Substitutions in a minibinder against UPF0225 protein Cgl1438/cg1626

The target is UPF0225 protein Cgl1438/cg1626 from Actinomycetes.

Target sequence: MGKRCPCGTGLTYGECCYRFHSGEWVAPTAEALMRSRFTAFAVGNSQYLLDTWDPETRPSELGLDMGIDFYRLDILETTGGGPFDSTGTVKFQAFYKGLASGVQEEDSTFRKVNGAWVYSTGDVD

Starting binder sequence: DHFANPAIERLVREMERRLEAAETDTEFFRTFREYHARLEAMEEEAGGRDPREFEKGFAAMNRIYRRLVKRYPRL

Predicted structure:
């Protein structure tokens, strides 16, 4: 809550992505959703990840990388995904450390379902 | 990945086989944590012996993890 939000806004978690996780805020763009999902992954909120997953692609179960700390998110490119769009993409690098270290680069596709942005699929490079 | 310590080599290769065979992300991440912990335990039991061999083991586990985890996009 008082720690810096993992998504990199400079706000505390309580001032930032916690408001998405609690349901107070709904992500207005694909990028905002992606940042909130990165934070959910970093703090271990698997339910938020499943709740914001496209029901047509959502896995039956979601494992978390126990002992892996996702500590930095760099957004490289976006297409669409604005407040008035119905689809969009976000290409990003997610940096991790802990039991293993590295960078995961993903080009993720998002769409609106019942007026809310959800994560559909991703290509990991 | 050439090891002078056959127990370390066996552990790393066994981990790789199990990670390749994992059917779910839950199984994948649990398996990686399990094998990493076993290498840590071996290192503790060695009491500082073979430090370069353990370093190679952890480095190999990291490379295997980076390569195989790419099958699980989630963001």
């Amino acid at each position: 809550m008082g720690k810096r939000c993992p998504c990199g806004t400079g706000l505390t978690y309580g001032e930032c992505c916690y408001r998405f996780h609690s349901g107070e805020w709904v992500a207005p763009t694909a990028e905002a959703l992606m940042r909130s999902r990165f934070t959910a992954f970093a703090v271990g909120n698997s339910q938020y990840l499943l709740d914001t997953w496209d029901p047509e692609t959502r896995p039956s179960e979601l494992g978390l990388d126990m002992g892996i700390d996702f500590y930095r998110l760099d957004i490289l490119e976006t297409t669409g995904g604005g407040p008035f769009d119905s689809t969009g993409t976000v290409k990003f690098q997610a940096f991790y450390k802990g039991l293993a270290s590295g960078v995961q680069e993903e080009d993720s596709t998002f769409r609106k379902v019942n007026g809310a942005w959800v994560y559909s699929t991703g290509d990991v490079d | 990945d050439h090891f002078a310590n056959p127990a370390i080599e066996r552990l790393v290769r066994e981990m790789e086989r199990r990670l390749e065979a994992a059917e779910t992300d839950t199984e994948f991440f649990r398996t990686f944590r399990e094998y990493h912990a076993r290498l840590e335990a071996m290192e503790e039991e060695a009491g500082g012996r073979d430090p370069r061999e353990f370093e190679k083991g952890f480095a190999a586990m990291n490379r295997i993890y980076r390569r195989l985890v790419k099958r699980y996009p989630r963001l």

All structures and outcomes here are computed predictions, and none comes from an experiment.

Trial 1 makes T26V and P73L in the binder, and predicted binding is much stronger. In helix 2, Val26 rests against target Glu61, where threonine made a hydrogen bond. In the C-terminal loop, Pro73 lay against target Gly122 and Val124, whereas Leu73 meets target Phe70 and Gln104 and hydrogen bonds to Gln104 through its backbone. Leucine plausibly offers both a larger hydrophobic surface and a freer backbone, though either substitution could contribute. This variant becomes the parent sequence.

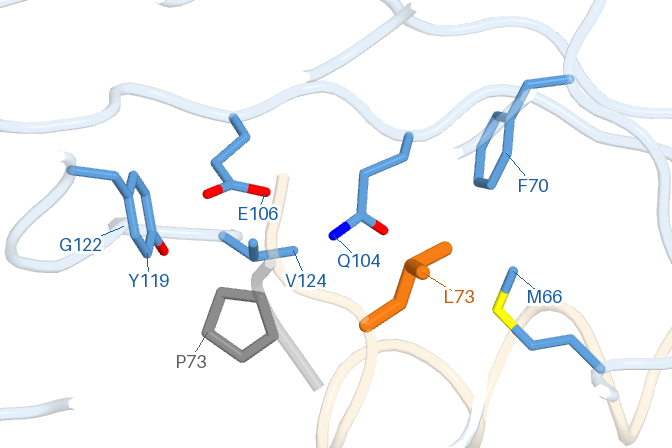
P73L near target Phe70, Gln104, Gly122 and Val124, with the old side chain gray, the new one orange and target residues blue. Each close-up shows one of several predicted models, with close polar atoms joined by dashes; some don't hold up in repeat predictions, and the text doesn't count them.

Trial 2 introduces D25P and Y65F, giving stronger predicted binding. Asp25 in binder helix 2 hydrogen bonded to the backbone of target Gly63, while proline makes no lasting contact. In helix 3, Phe65 sits against target Ile68, Tyr96 and Ala100, just as tyrosine did. The contacts alone don't explain the gain, but this largely nonpolar patch may prefer a ring without a hydroxyl, or proline may steady the start of its helix. Both substitutions join the parent sequence.

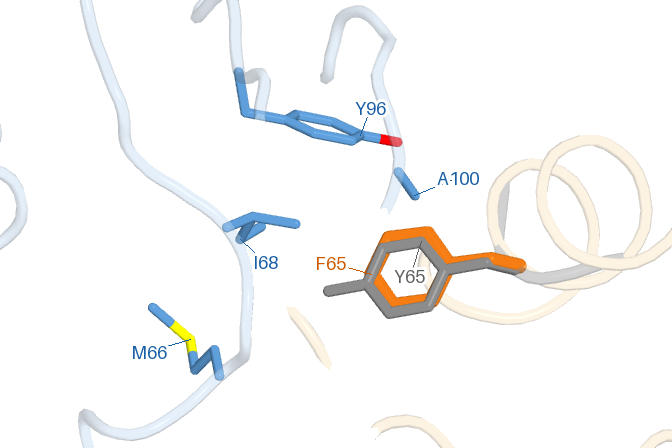
Y65F beside target Ile68, Tyr96 and Ala100.

Trial 3 pairs R33H with L73A, and predicted binding is much weaker. Arg33 in binder helix 2 forms a salt bridge with target Asp65, which the shorter histidine gives up while touching target Gly67 and Leu99. Binder Ala73 keeps the backbone hydrogen bond to target Gln104 but no longer reaches Phe70. Either loss could matter, and the parent sequence stays.

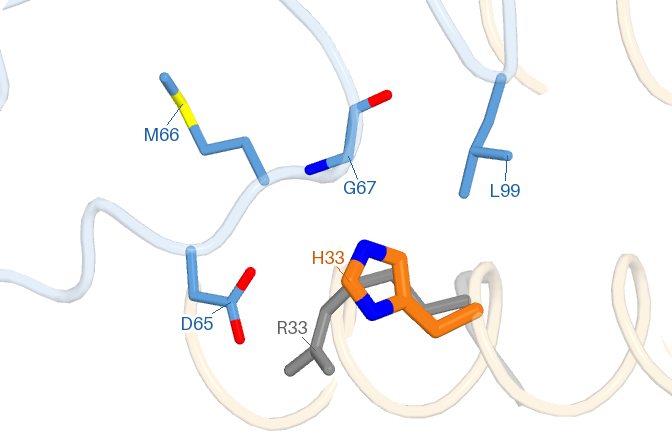
R33H among target Asp65, Met66, Gly67 and Leu99.

With F65L and L73F in trial 4, predicted binding is far weaker. The variant has no reliably modelled position on the target, so its contacts can't be read. Removing the ring at binder position 65 may underfill one patch, while adding a ring at 73 may crowd another. Neither is kept.

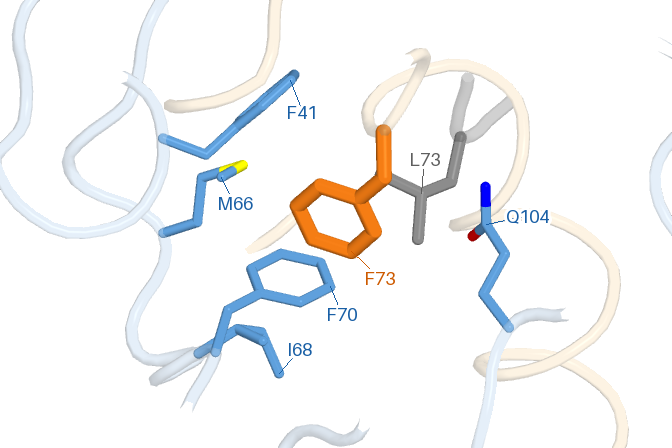
L73F near target Phe41, Phe70 and Gln104.

Trial 5 combines V26K and L73A, which leave predicted binding much weaker and are discarded. Binder Lys26 lies against target Gly63 instead of Glu61, and alanine again loses leucine's packing with target Phe70 and Gln104. The repeat suggests that the backbone hydrogen bond is not enough, although L73A is not tested alone.

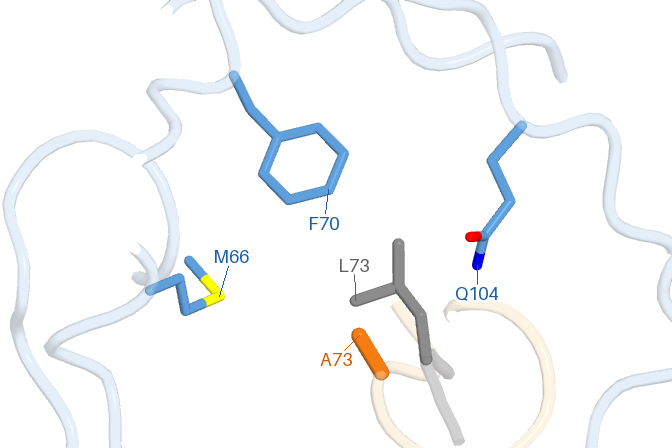
L73A beside target Met66, Phe70 and Gln104.

Trial 6 brings F65H and R74Y, and predicted binding comes out far weaker. Binder His65 touches the same residues as phenylalanine, but with a more polar ring. In the binder's terminal loop, Arg74 hydrogen bonds to the backbone of target Gly122 and touches Val124, while tyrosine turns to target Trp53 and Tyr119. The added polarity or the lost hydrogen bond may be responsible, and the pair is dropped.

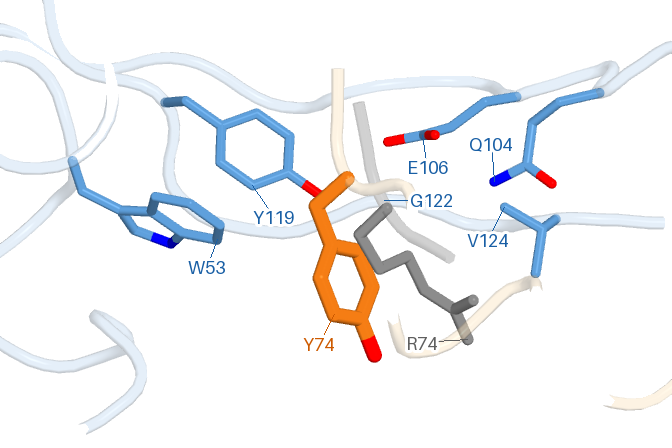
R74Y with target Trp53, Tyr119, Gly122 and Val124.

In trial 7, E23T and R66Q leave predicted binding about the same. Binder loop position 23 makes no persistent contact with either side chain. In helix 3, Arg66 leans on target Ser101 and Gly102, and glutamine instead hydrogen bonds to the Ser101 backbone, apparently an even trade. The parent sequence is unchanged.

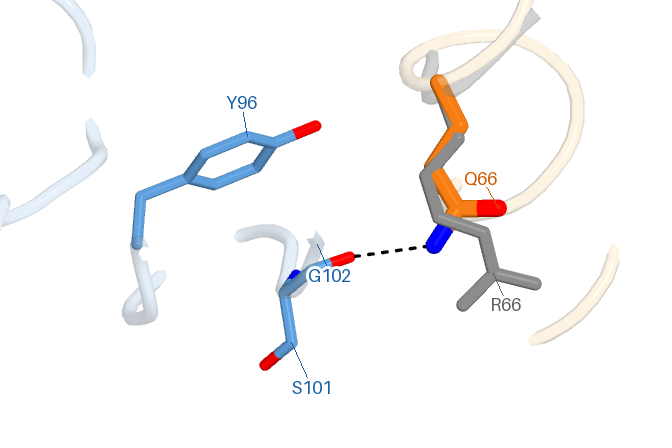
R66Q near target Tyr96, Ser101 and Gly102.

Trial 8 tests E40I with L73H, and predicted binding is much weaker. Glu40 in binder helix 2 only grazes target Leu99, so isoleucine gives up little direct contact. Binder His73 still meets target Phe70 and Gln104, and even adds contact with Tyr96 and a hydrogen bond to Asp65. However, binder Arg33 loses its hydrogen bond to the Asp65 backbone, and partly burying a polar ring may cost more than it returns. Neither substitution is retained.

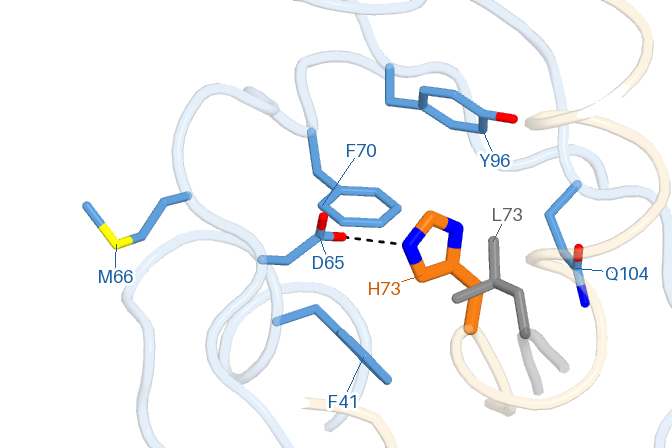
L73H among target Asp65, Phe70, Tyr96 and Gln104.

F29N and F65D, in trial 9, make predicted binding far weaker, and no dependable complex emerges. In the parent sequence, which stays, Phe29 of helix 2 covers target Met66 and Phe65 covers the patch around target Ile68. Small polar side chains probably suit neither surface, especially a charged one that is costly to strip of water.

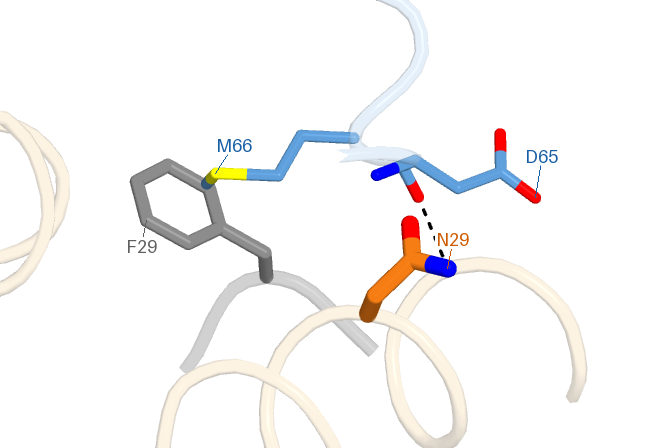
F29N beside target Asp65 and Met66.

Trial 10 makes E40L and F65L, with much weaker predicted binding as the result. The binder's placement is uncertain, as it was with F65L before. Since binder Glu40 hardly meets the target, the missing ring at 65 is the likelier cause. Both are set aside.

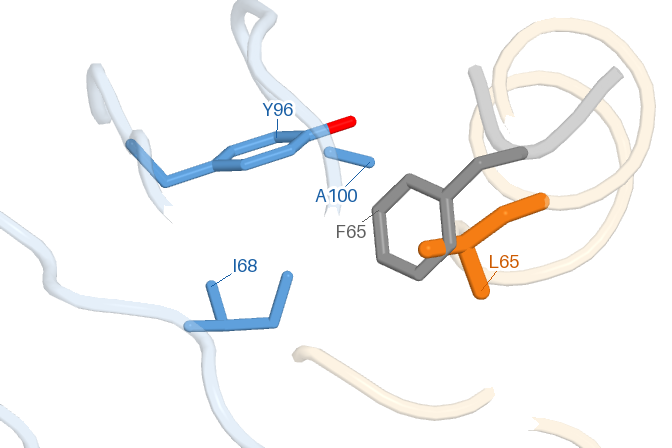
F65L with target Ile68, Tyr96 and Ala100.

Trial 11 introduces V26N and L75M, and predicted binding is essentially unchanged. Binder Asn26 hydrogen bonds to target Glu61 in place of valine's packing. The binder's terminal Leu75 nestles among target Phe41, Phe70 and Phe92, with a backbone hydrogen bond to Glu106. Methionine preserves all this and also reaches target Met34, Phe38 and Ala94. The pocket seems to accept either hydrophobic side chain, but the pair brings no net gain and is not adopted.

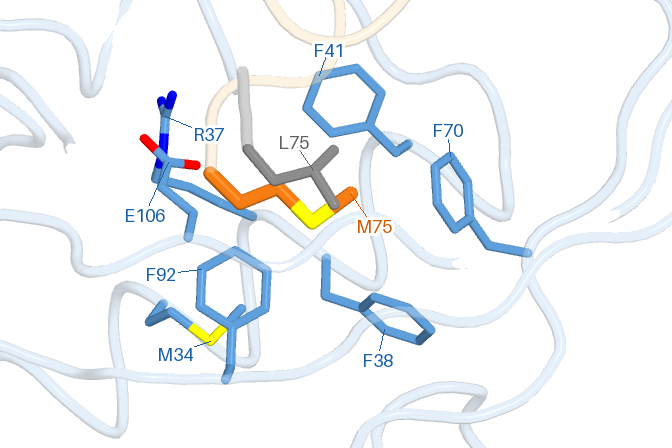
L75M among target Met34, Phe38, Phe41, Phe70 and Phe92.

For E40L and L73V in trial 12, predicted binding is weaker, so the parent sequence stands. Binder Leu40 loses the faint contact with target Leu99. Val73 keeps leucine's contacts and adds target Phe41, while binder Arg33 slips off target Met66 and Gly67. Valine may be a partial stand-in for leucine. The complex is still modelled with E40L present, which supports F65L as the main problem in trial 10.

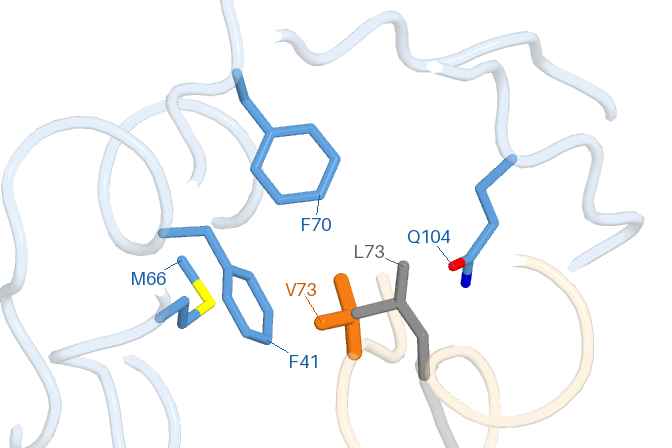
L73V near target Phe41, Phe70 and Gln104.

Trial 13 pairs R33S with F65I, and predicted binding is far weaker, with no trustworthy binding geometry. Serine cannot replace arginine's salt bridge to target Asp65, and branched isoleucine probably fits poorly where a flat ring lay against target Tyr96. Their effects can't be separated, and neither is carried forward.

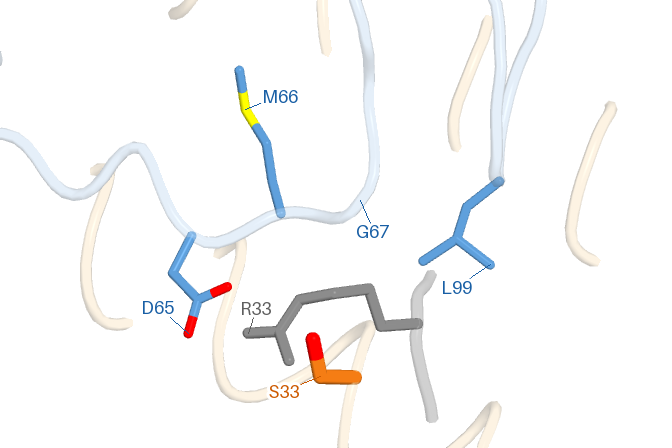
R33S beside target Asp65, Met66 and Gly67.

In trial 14, T24S and R66Q make no appreciable difference to predicted binding. Binder loop residue 24 goes from no stable contact to brushing target Glu61, and Gln66 again trades packing for a hydrogen bond to the backbone of target Ser101. Both positions look tolerant of these changes, and the parent sequence remains.

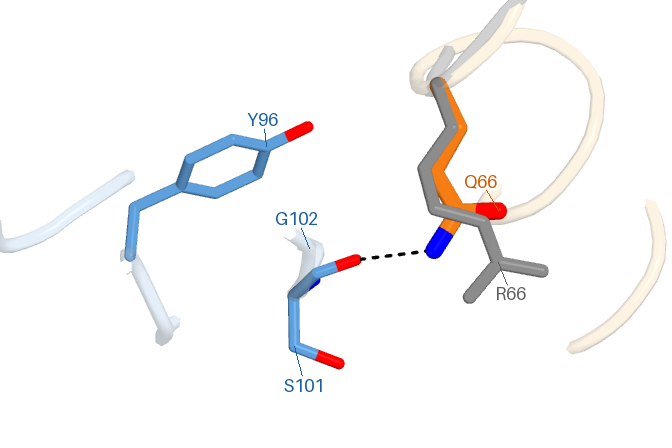
R66Q alongside target Tyr96, Ser101 and Gly102.

Trial 15 applies H36F and K70L, and predicted binding turns much weaker, leaving the binder without a clear placement. His36 in binder helix 2 hydrogen bonds to the backbone of target Leu99, which a phenylalanine side chain cannot do. Lys70 in helix 3 lies against target Val124, and its charge may suit the acidic C-terminus there. Either loss is a plausible cause, and both substitutions are rejected.

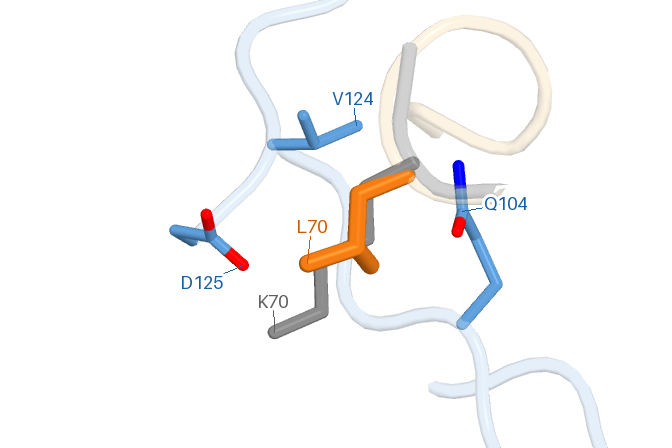
K70L, overlaid on the parent's pose, near target Gln104, Val124 and Asp125.

With E40M and R74P in trial 16, predicted binding is much weaker. Binder Met40 finds no steady partner. Pro74 contacts target Phe41 and Trp53 instead of Gly122 and Val124, and its neighbours Leu73 and Leu75 lose their backbone hydrogen bonds to target Gln104 and Glu106. Proline probably bends the tail out of line with that target strand. The pair is not kept.

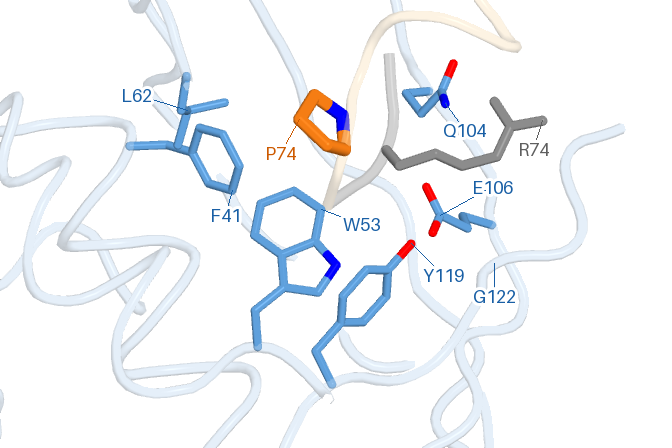
R74P with target Phe41, Trp53, Gln104, Glu106 and Gly122.

Trial 17 combines V69A and L75K, giving far weaker predicted binding and no reliable complex. Val69 in binder helix 3 only skims target Tyr96, so suspicion falls on Lys75, which would bring a charge into the target's phenylalanine-lined pocket. The parent sequence is retained.

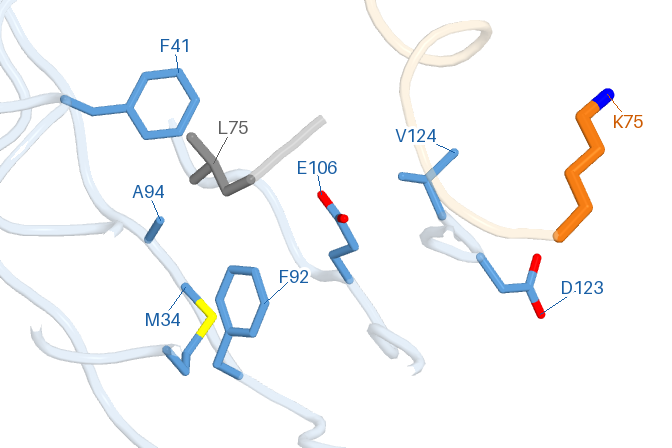
L75K, overlaid on the parent's pose, near target Met34, Phe41, Phe92 and Glu106.

Trial 18 makes R66M and L75S, and predicted binding is much weaker, with the binding mode unresolved. Binder position 66 has tolerated glutamine, though methionine could behave differently. More likely, serine is too small and polar to fill the space among target Phe41, Phe70 and Phe92. Neither substitution is adopted.

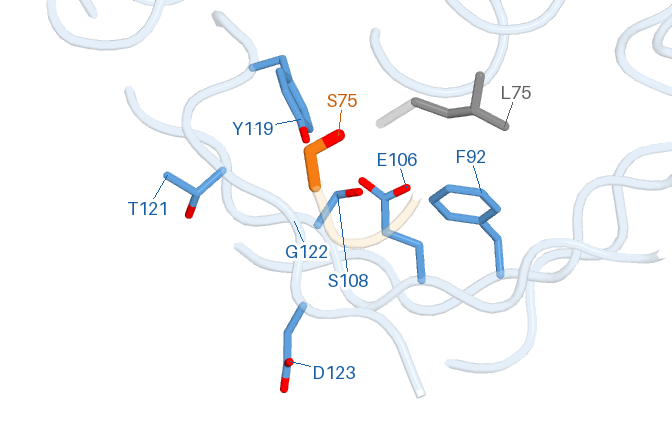
L75S, overlaid on the parent's pose, near target Phe92, Glu106, Ser108 and Tyr119.

The best design overall is the parent sequence from trial 2, carrying D25P, T26V, Y65F and P73L. Its interface is modelled with confidence, and its predicted binding is much stronger than that of the starting binder.

Final binder sequence: DHFANPAIERLVREMERRLEAAETPVEFFRTFREYHARLEAMEEEAGGRDPREFEKGFAAMNRIFRRLVKRYLRL

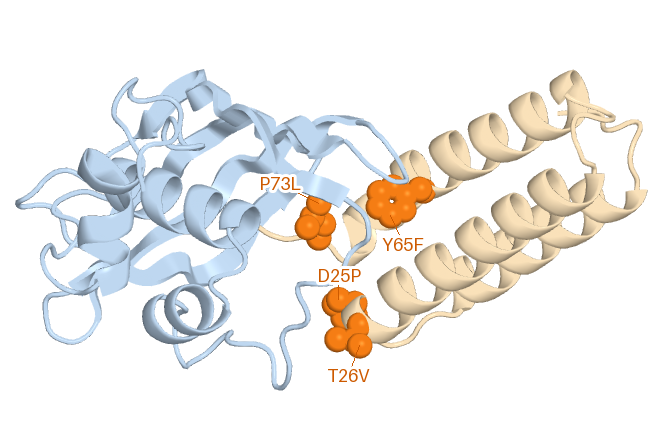
The whole final complex, with the target pale blue, the binder pale orange and side chains that differ from the start as orange spheres.

Against this target, the predictions favor hydrophobic anchors supported by a few polar contacts, though each position's role is inferred from paired substitutions. The binder's tail does best with leucine at 73 against target Phe70, and leucine or methionine at 75 among target Phe41, Phe70 and Phe92. Between them, binder Arg74 reaches target Gly122, while the tail's backbone hydrogen bonds to target Gln104 and Glu106. On helix 3, phenylalanine at 65 suits target Ile68, Tyr96 and Ala100, with binder Lys70 beside target Val124. On helix 2, the favored arrangement is Phe29 on target Met66, Arg33 paired with target Asp65, and His36 bonded to the backbone of target Leu99.

Binder positions 23, 24 and 66 appear to allow modest polar changes, and 26 accepts asparagine. The predictions disfavor aliphatic or polar replacements at 65, smaller or ring-bearing side chains at 73, proline or tyrosine at 74, and charged or small polar residues at 75.